Our starting design was an antibody Fv, modelled against a serine recombinase from Rhodococcus, where it sat mainly on the target's loops.

The target sequence: MNAATDRQWAVRDAVLRWLLANATEGYRSPILDADSIGETVGWAPSPLTRDEVADGSNHLYKGGYLTGVPIMGMGIPRPMLTVAGRRVARTGKSLRPESESATQNRLLKQLAEQ

The starting Fv: VH: QVQLVQSGAEVKKPGSSVKVSCKASGGSIRRLFISWVRQAPGQGLEWMGWILLMLDITNYAQKFQGRVIITADESSNTAYMELNSLKSEDTAVYYCAKDSTDYDDGGPIKYDGALDIWGQGTMVTVSS VL: DIVLTQTPLSLPVSLGDQASISCRSSQSLLTSDGETYLHWYLQKPGQSPKLLIYKVSNRFSGVPDRFSGSGSGTDFTLKISRVEAEDLGVYFCSQISHKGILTFGAGTKLELK

All the structures and binding outcomes here were computed, not measured. Binder residues carry H: or L: for the heavy or light chain, and target residues have no prefix. Numbering runs sequentially along each chain, not by an antibody scheme.

In CDR-H2, H:W50 lay against I71 and M74, H:L55 against V69, and H:I57 against I31 and P77. CDR-H3 reached V69 and P70, while L:Y37 and L:I96 met M72. Salt bridges joined H:D56 to R78 and L:K99 to D51. Each variant was built on the best design so far, our working design, and compared with it.

We began with H:F33L in CDR-H1, where the phenylalanine only grazed I71, and L:K99Y in CDR-L3, where the lysine paired with D51. Introduced together, these swaps were a large improvement for predicted binding, and this became the working design. H:L33 packed against M72, while L:Y99 lay on R50 and M74 and made a backbone hydrogen bond with G73. The pose shifted, bringing H:Y111 onto V69 and I71, and L:S32 onto D55. Nonpolar packing around the methionines probably outweighed the lost salt bridge.

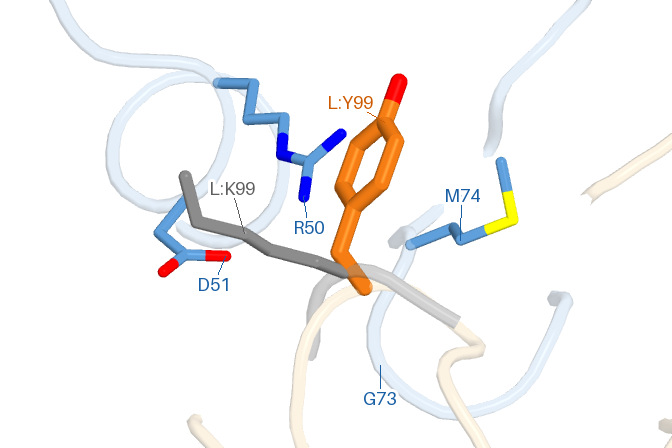
L:K99Y, with the old binder laid onto the new pose: old side chain gray, new one orange, and target residues R50, D51, G73 and M74 blue. Only one of the repeated predictions is pictured each time, with dashes for its possible hydrogen bonds; a bond that most other predictions lack is treated as absent in the text.

Next, H:L33K replaced the leucine on M72, and H:G113I replaced a CDR-H3 glycine that brushed the same methionine. Predicted affinity decreased. The lysine only skimmed I71, the isoleucine found no lasting partner, and the light chain lost contacts with D55, N58 and M72. A charged side chain may have been a poor substitute for leucine beside methionine.

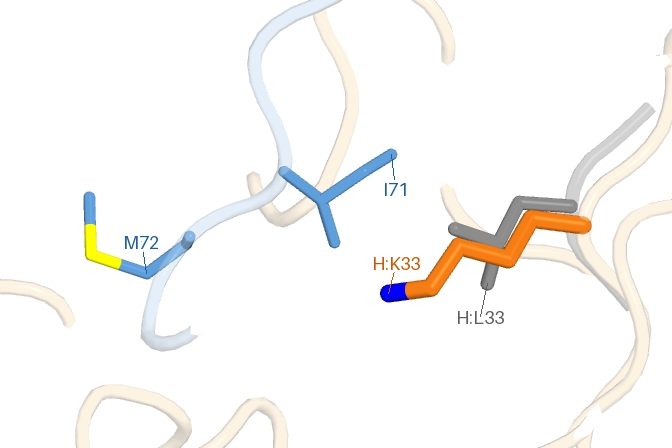
H:L33K beside target residues I71 and M72.

H:W50Y changed the tryptophan spanning I71, M72 and M74, alongside L:S97T at the edge of G73. According to the model, the pair decreased binding. The threonine stayed peripheral, and the tyrosine hardly reached I71 and M74. Its smaller ring probably could not cover this hydrophobic stretch.

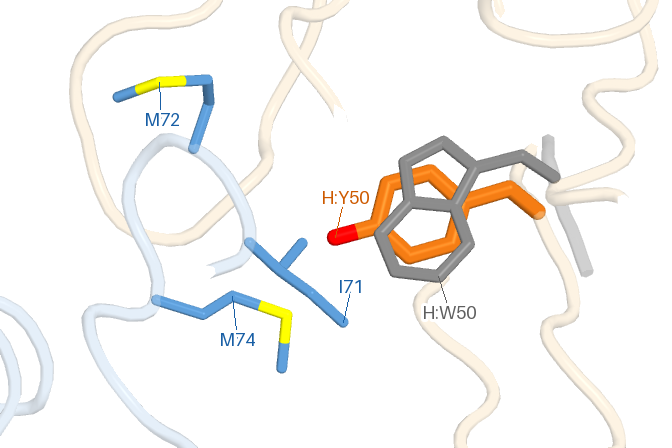
H:W50Y with target residues I71, M72 and M74.

Then came H:L33Y, at the M72 contact, with H:L55V, where leucine touched V69 and I71 and had a backbone hydrogen bond to R78. As modelled, this variant appeared to impair binding greatly. The pose moved, and H:Y33 merely grazed I71, as phenylalanine had. H:V55 kept V69 and R78 but traded I71 for R28, while H:Y111 slid from V69 and I71 onto M72. Perhaps a ring fitted poorly at H:33, and valine was too short at H:55.

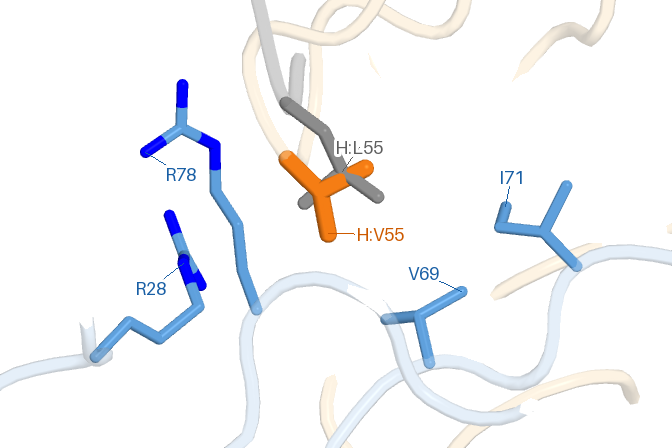
H:L55V among target residues R28, V69, I71 and R78.

H:I109V trimmed a residue lightly touching V69 and P70, while L:Y99K removed the tyrosine engaging R50, M74 and G73. What this did to predicted binding was weaken it. The lysine regained its D51 salt bridge but made none of the tyrosine's contacts. Since the valine remained marginal, losing the tyrosine was the likelier cause.

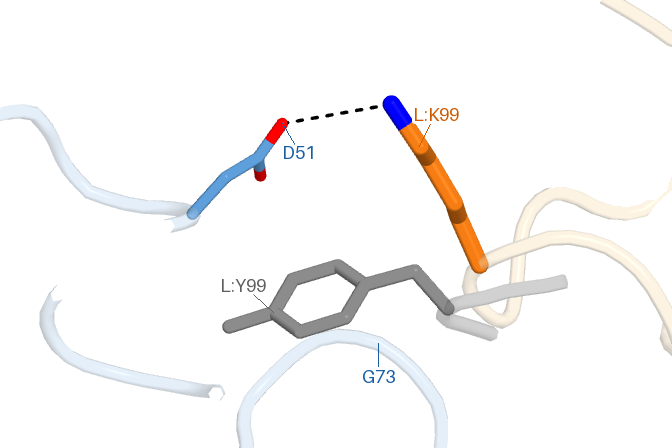
L:Y99K near target residues D51 and G73, with the old binder laid onto the new pose.

Another variant combined H:L55W and H:Y111I. Both old residues rested on V69 and I71, with backbone hydrogen bonds to R78 and M72 respectively. The swaps were a setback for computed binding. In a shifted pose, H:W55 touched V69 and bonded to R28, while H:I111 retained only I71. H:D56 recovered its R78 salt bridge, but H:W50 left I71 and L:S32 left D55 and N58. The rearrangement seemingly cost more than it returned.

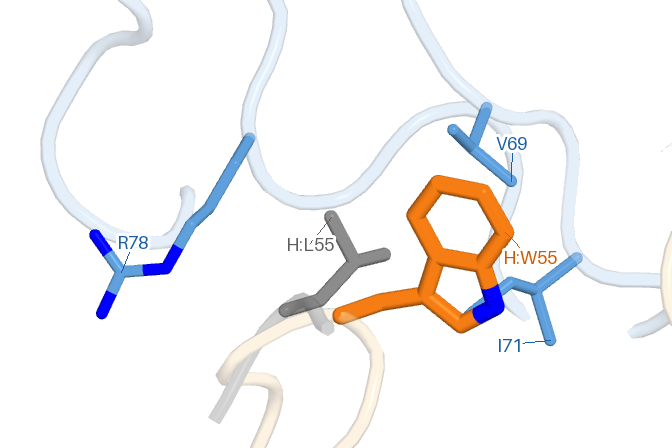
H:L55W with target residues V69, I71 and R78.

H:I57P and L:Y37I replaced residues resting on P77 and M72, respectively. Expected affinity fell sharply. The binder could not be placed reliably, so there were no new contacts to interpret. Proline may have distorted CDR-H2, or CDR-L1 may have needed its aromatic ring.

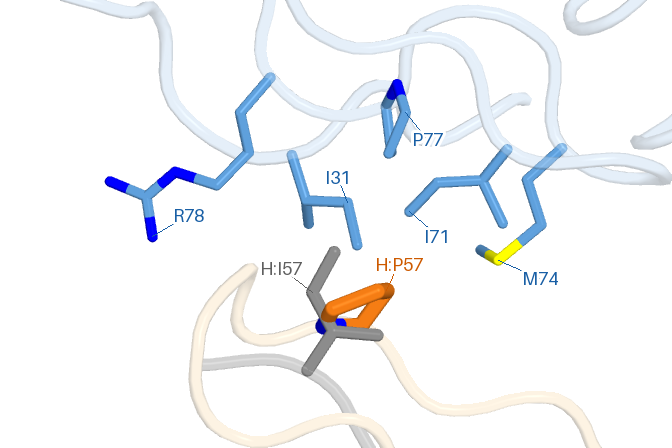
H:I57P with target residues I31, I71, M74, P77 and R78.

H:D112Y changed a residue that skimmed M72, and L:I101V one that skimmed R50. In the model, binding was essentially unaffected, and we kept the working design. The new side chains made equally glancing contact, which probably explained the tolerance.

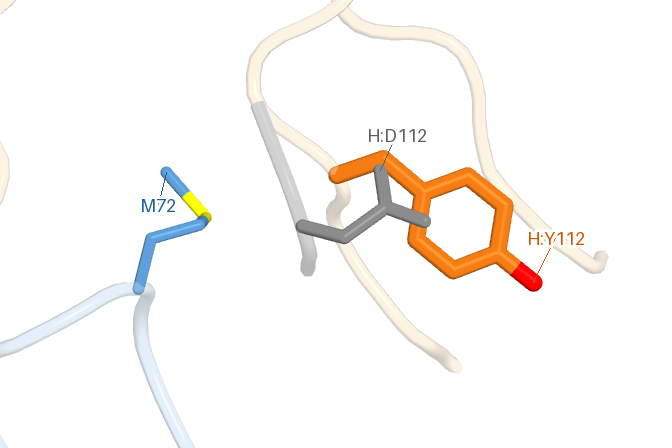
H:D112Y near target residue M72.

We then had H:K110W, where lysine hardly reached P70, and L:I96Y, where isoleucine lay against M72. The modelled pair appeared to impair binding severely. The tryptophan settled on P70 and the tyrosine still met M72, but H:L55 lost I71, and L:S32 lost D55 and N58. The added bulk may have levered other parts of the interface apart.

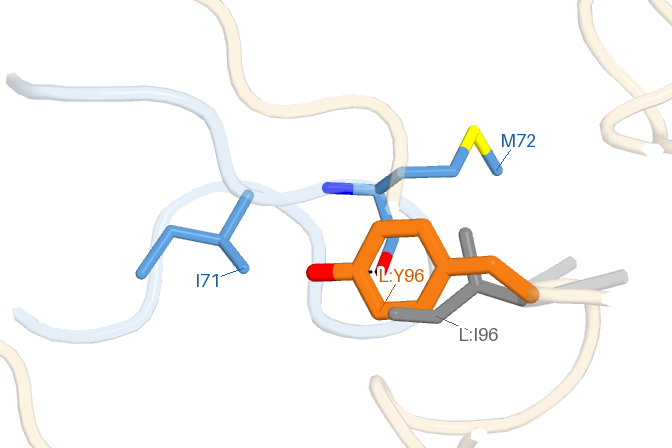
L:I96Y beside target residues I71 and M72.

H:L55K and H:D56P altered neighbours that both had backbone hydrogen bonds to R78, the leucine also covering V69 and I71. Their predicted effect was to weaken binding greatly. No trustworthy pose emerged. Plausibly, lysine brought charge to a nonpolar patch, or proline, which is rigid and lacks an amide hydrogen, disrupted the bonding to R78.

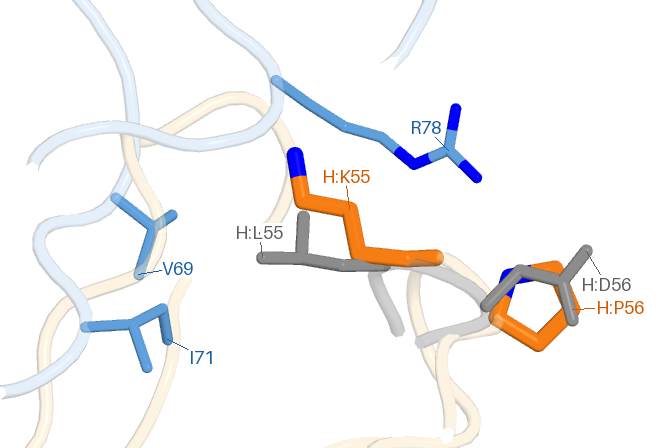
H:L55K and H:D56P laid onto the earlier design's pose, with target residues V69, I71 and R78.

H:L55W came up again at that V69, I71 and R78 contact, now with H:D112I on the fringe of M72. Together they were a setback for predicted binding. H:I112 stayed peripheral. The tryptophan kept V69 and R78 and added R28 and G68, but both it and H:Y111 lost I71. The large ring apparently fitted less well than leucine despite its reach.

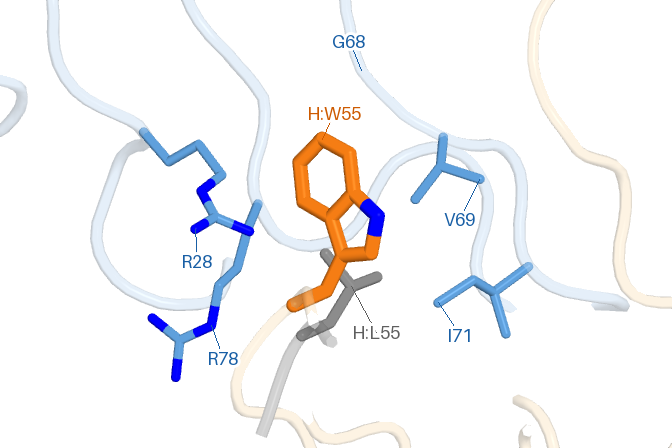
H:L55W among target residues R28, G68, V69, I71 and R78.

H:L55I changed the same leucine, and L:Y99V the tyrosine lying across R50 and M74. Relative to the working design, computed affinity decreased. Both positions kept their backbone hydrogen bonds, but isoleucine missed I71 and valine missed M74. H:Y111 also left I71, and L:S32 lost its bond to N58. Shape and reach seemed to matter beyond hydrophobicity alone.

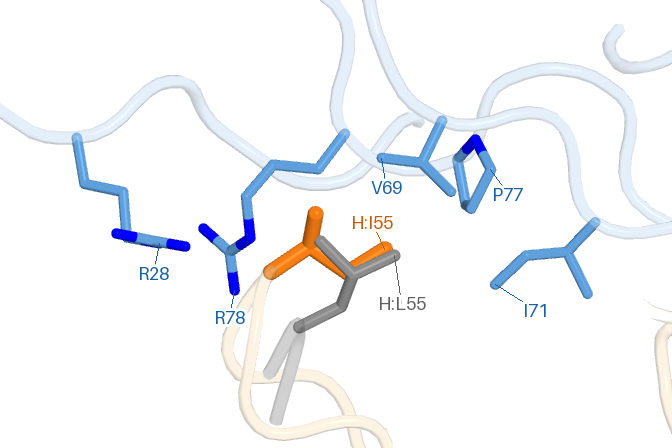
H:L55I with target residues R28, V69, I71, P77 and R78.

L:Y37F and L:I96G both changed side chains resting on M72. According to the model, they increased binding, and this variant became the working design. L:F37 still held M72, while L:G96 only brushed M72 and G73. L:D33 gained contact with N58, although H:L55 lost I71. Removing bulk may have let the light chain settle against the target's helix, but neither swap was tried alone.

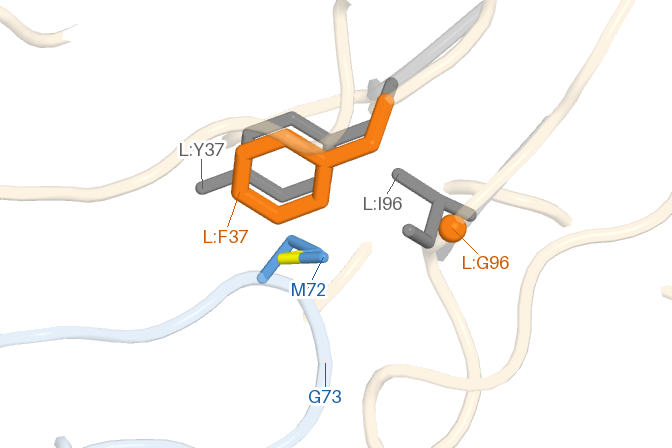
L:Y37F and L:I96G beside target residues M72 and G73.

H:S100R in CDR-H3 and L:F60A in CDR-L2 replaced residues with no consistent hold on the target. Modelled binding appeared about the same, and neither swap was kept. The new residues also made no lasting contact, presumably lying outside the interface.

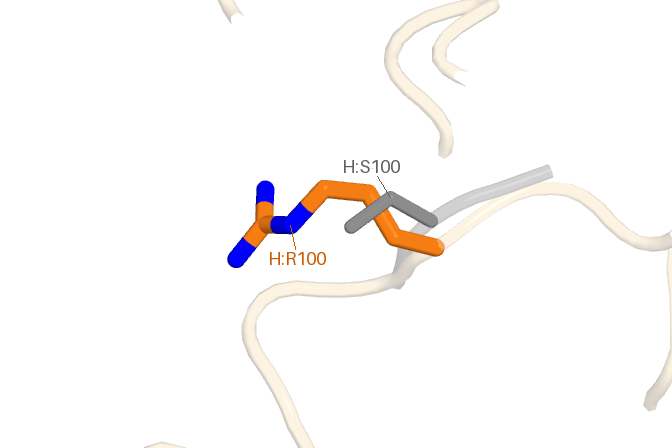
H:S100R, with no target residue close enough to draw.

L:F60A was also paired with H:P108G, whose proline had no stable target contact in the working design. What they did to predicted binding was leave it much as it was, so the working design stood. Neither replacement engaged the target, and the proline's rigidity seemed dispensable.

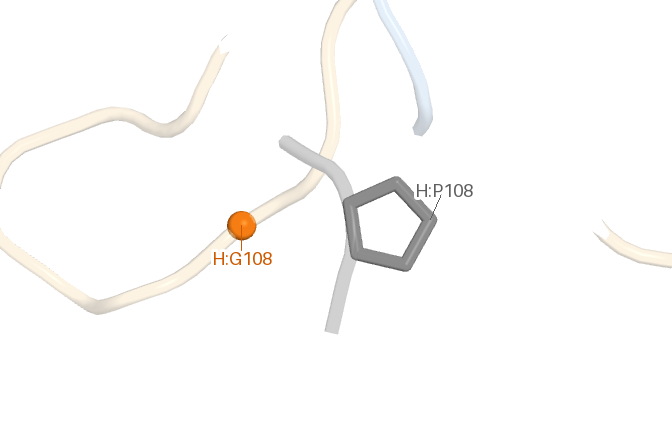
H:P108G, with the old binder laid onto the new pose and no target residue near enough to show.

H:R31D reversed a charge that had no regular target partner, and H:Y111F changed a residue lying on V69 and bonded, backbone to backbone, with P70 and M72. This was a neutral change for predicted binding and was not carried forward. H:D31 stayed unengaged, and phenylalanine preserved the tyrosine's contacts, suggesting that the hydroxyl contributed little.

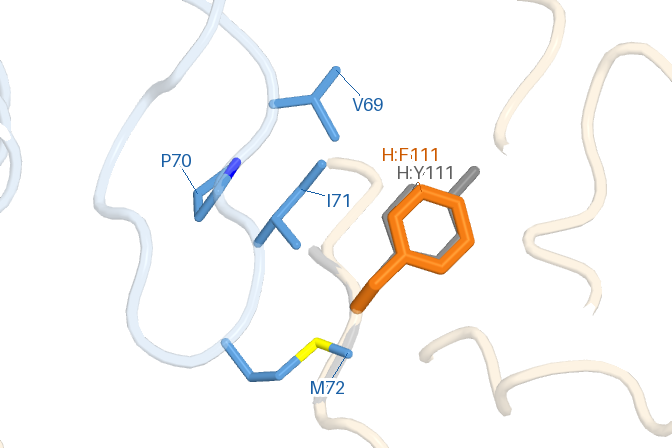
H:Y111F with target residues V69, P70, I71 and M72.

The best design overall therefore carried H:F33L, L:Y37F, L:I96G and L:K99Y. It was predicted to bind far better than the start, with moderate confidence in its interface.

Its sequence: VH: QVQLVQSGAEVKKPGSSVKVSCKASGGSIRRLLISWVRQAPGQGLEWMGWILLMLDITNYAQKFQGRVIITADESSNTAYMELNSLKSEDTAVYYCAKDSTDYDDGGPIKYDGALDIWGQGTMVTVSS VL: DIVLTQTPLSLPVSLGDQASISCRSSQSLLTSDGETFLHWYLQKPGQSPKLLIYKVSNRFSGVPDRFSGSGSGTDFTLKISRVEAEDLGVYFCSQGSHYGILTFGAGTKLELK

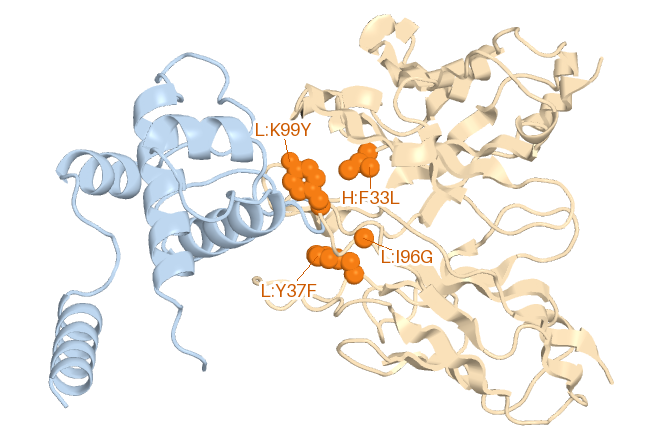
The whole final complex, with the target pale blue, the binder pale orange, and side chains that differ from the start as orange spheres.

So what did this target want? Because swaps came in pairs, the lessons for single positions were inferences. The predictions favored close nonpolar packing around the loop from V69 to M74: leucine at H:33 and H:55, tryptophan at H:50, tyrosine at L:99, and an aromatic ring at H:111 and L:37, with little bulk at L:96. They also favored keeping the backbone hydrogen bonds to P70, M72, G73 and R78, and the polar contacts of L:S32 with D55 and N58. They disfavored proline at H:56 or H:57, lysine or large rings at H:33 and H:55, branching next to the backbone at H:55, combined bulk at H:110 and L:96, and giving up the packing of L:Y99 for a salt bridge.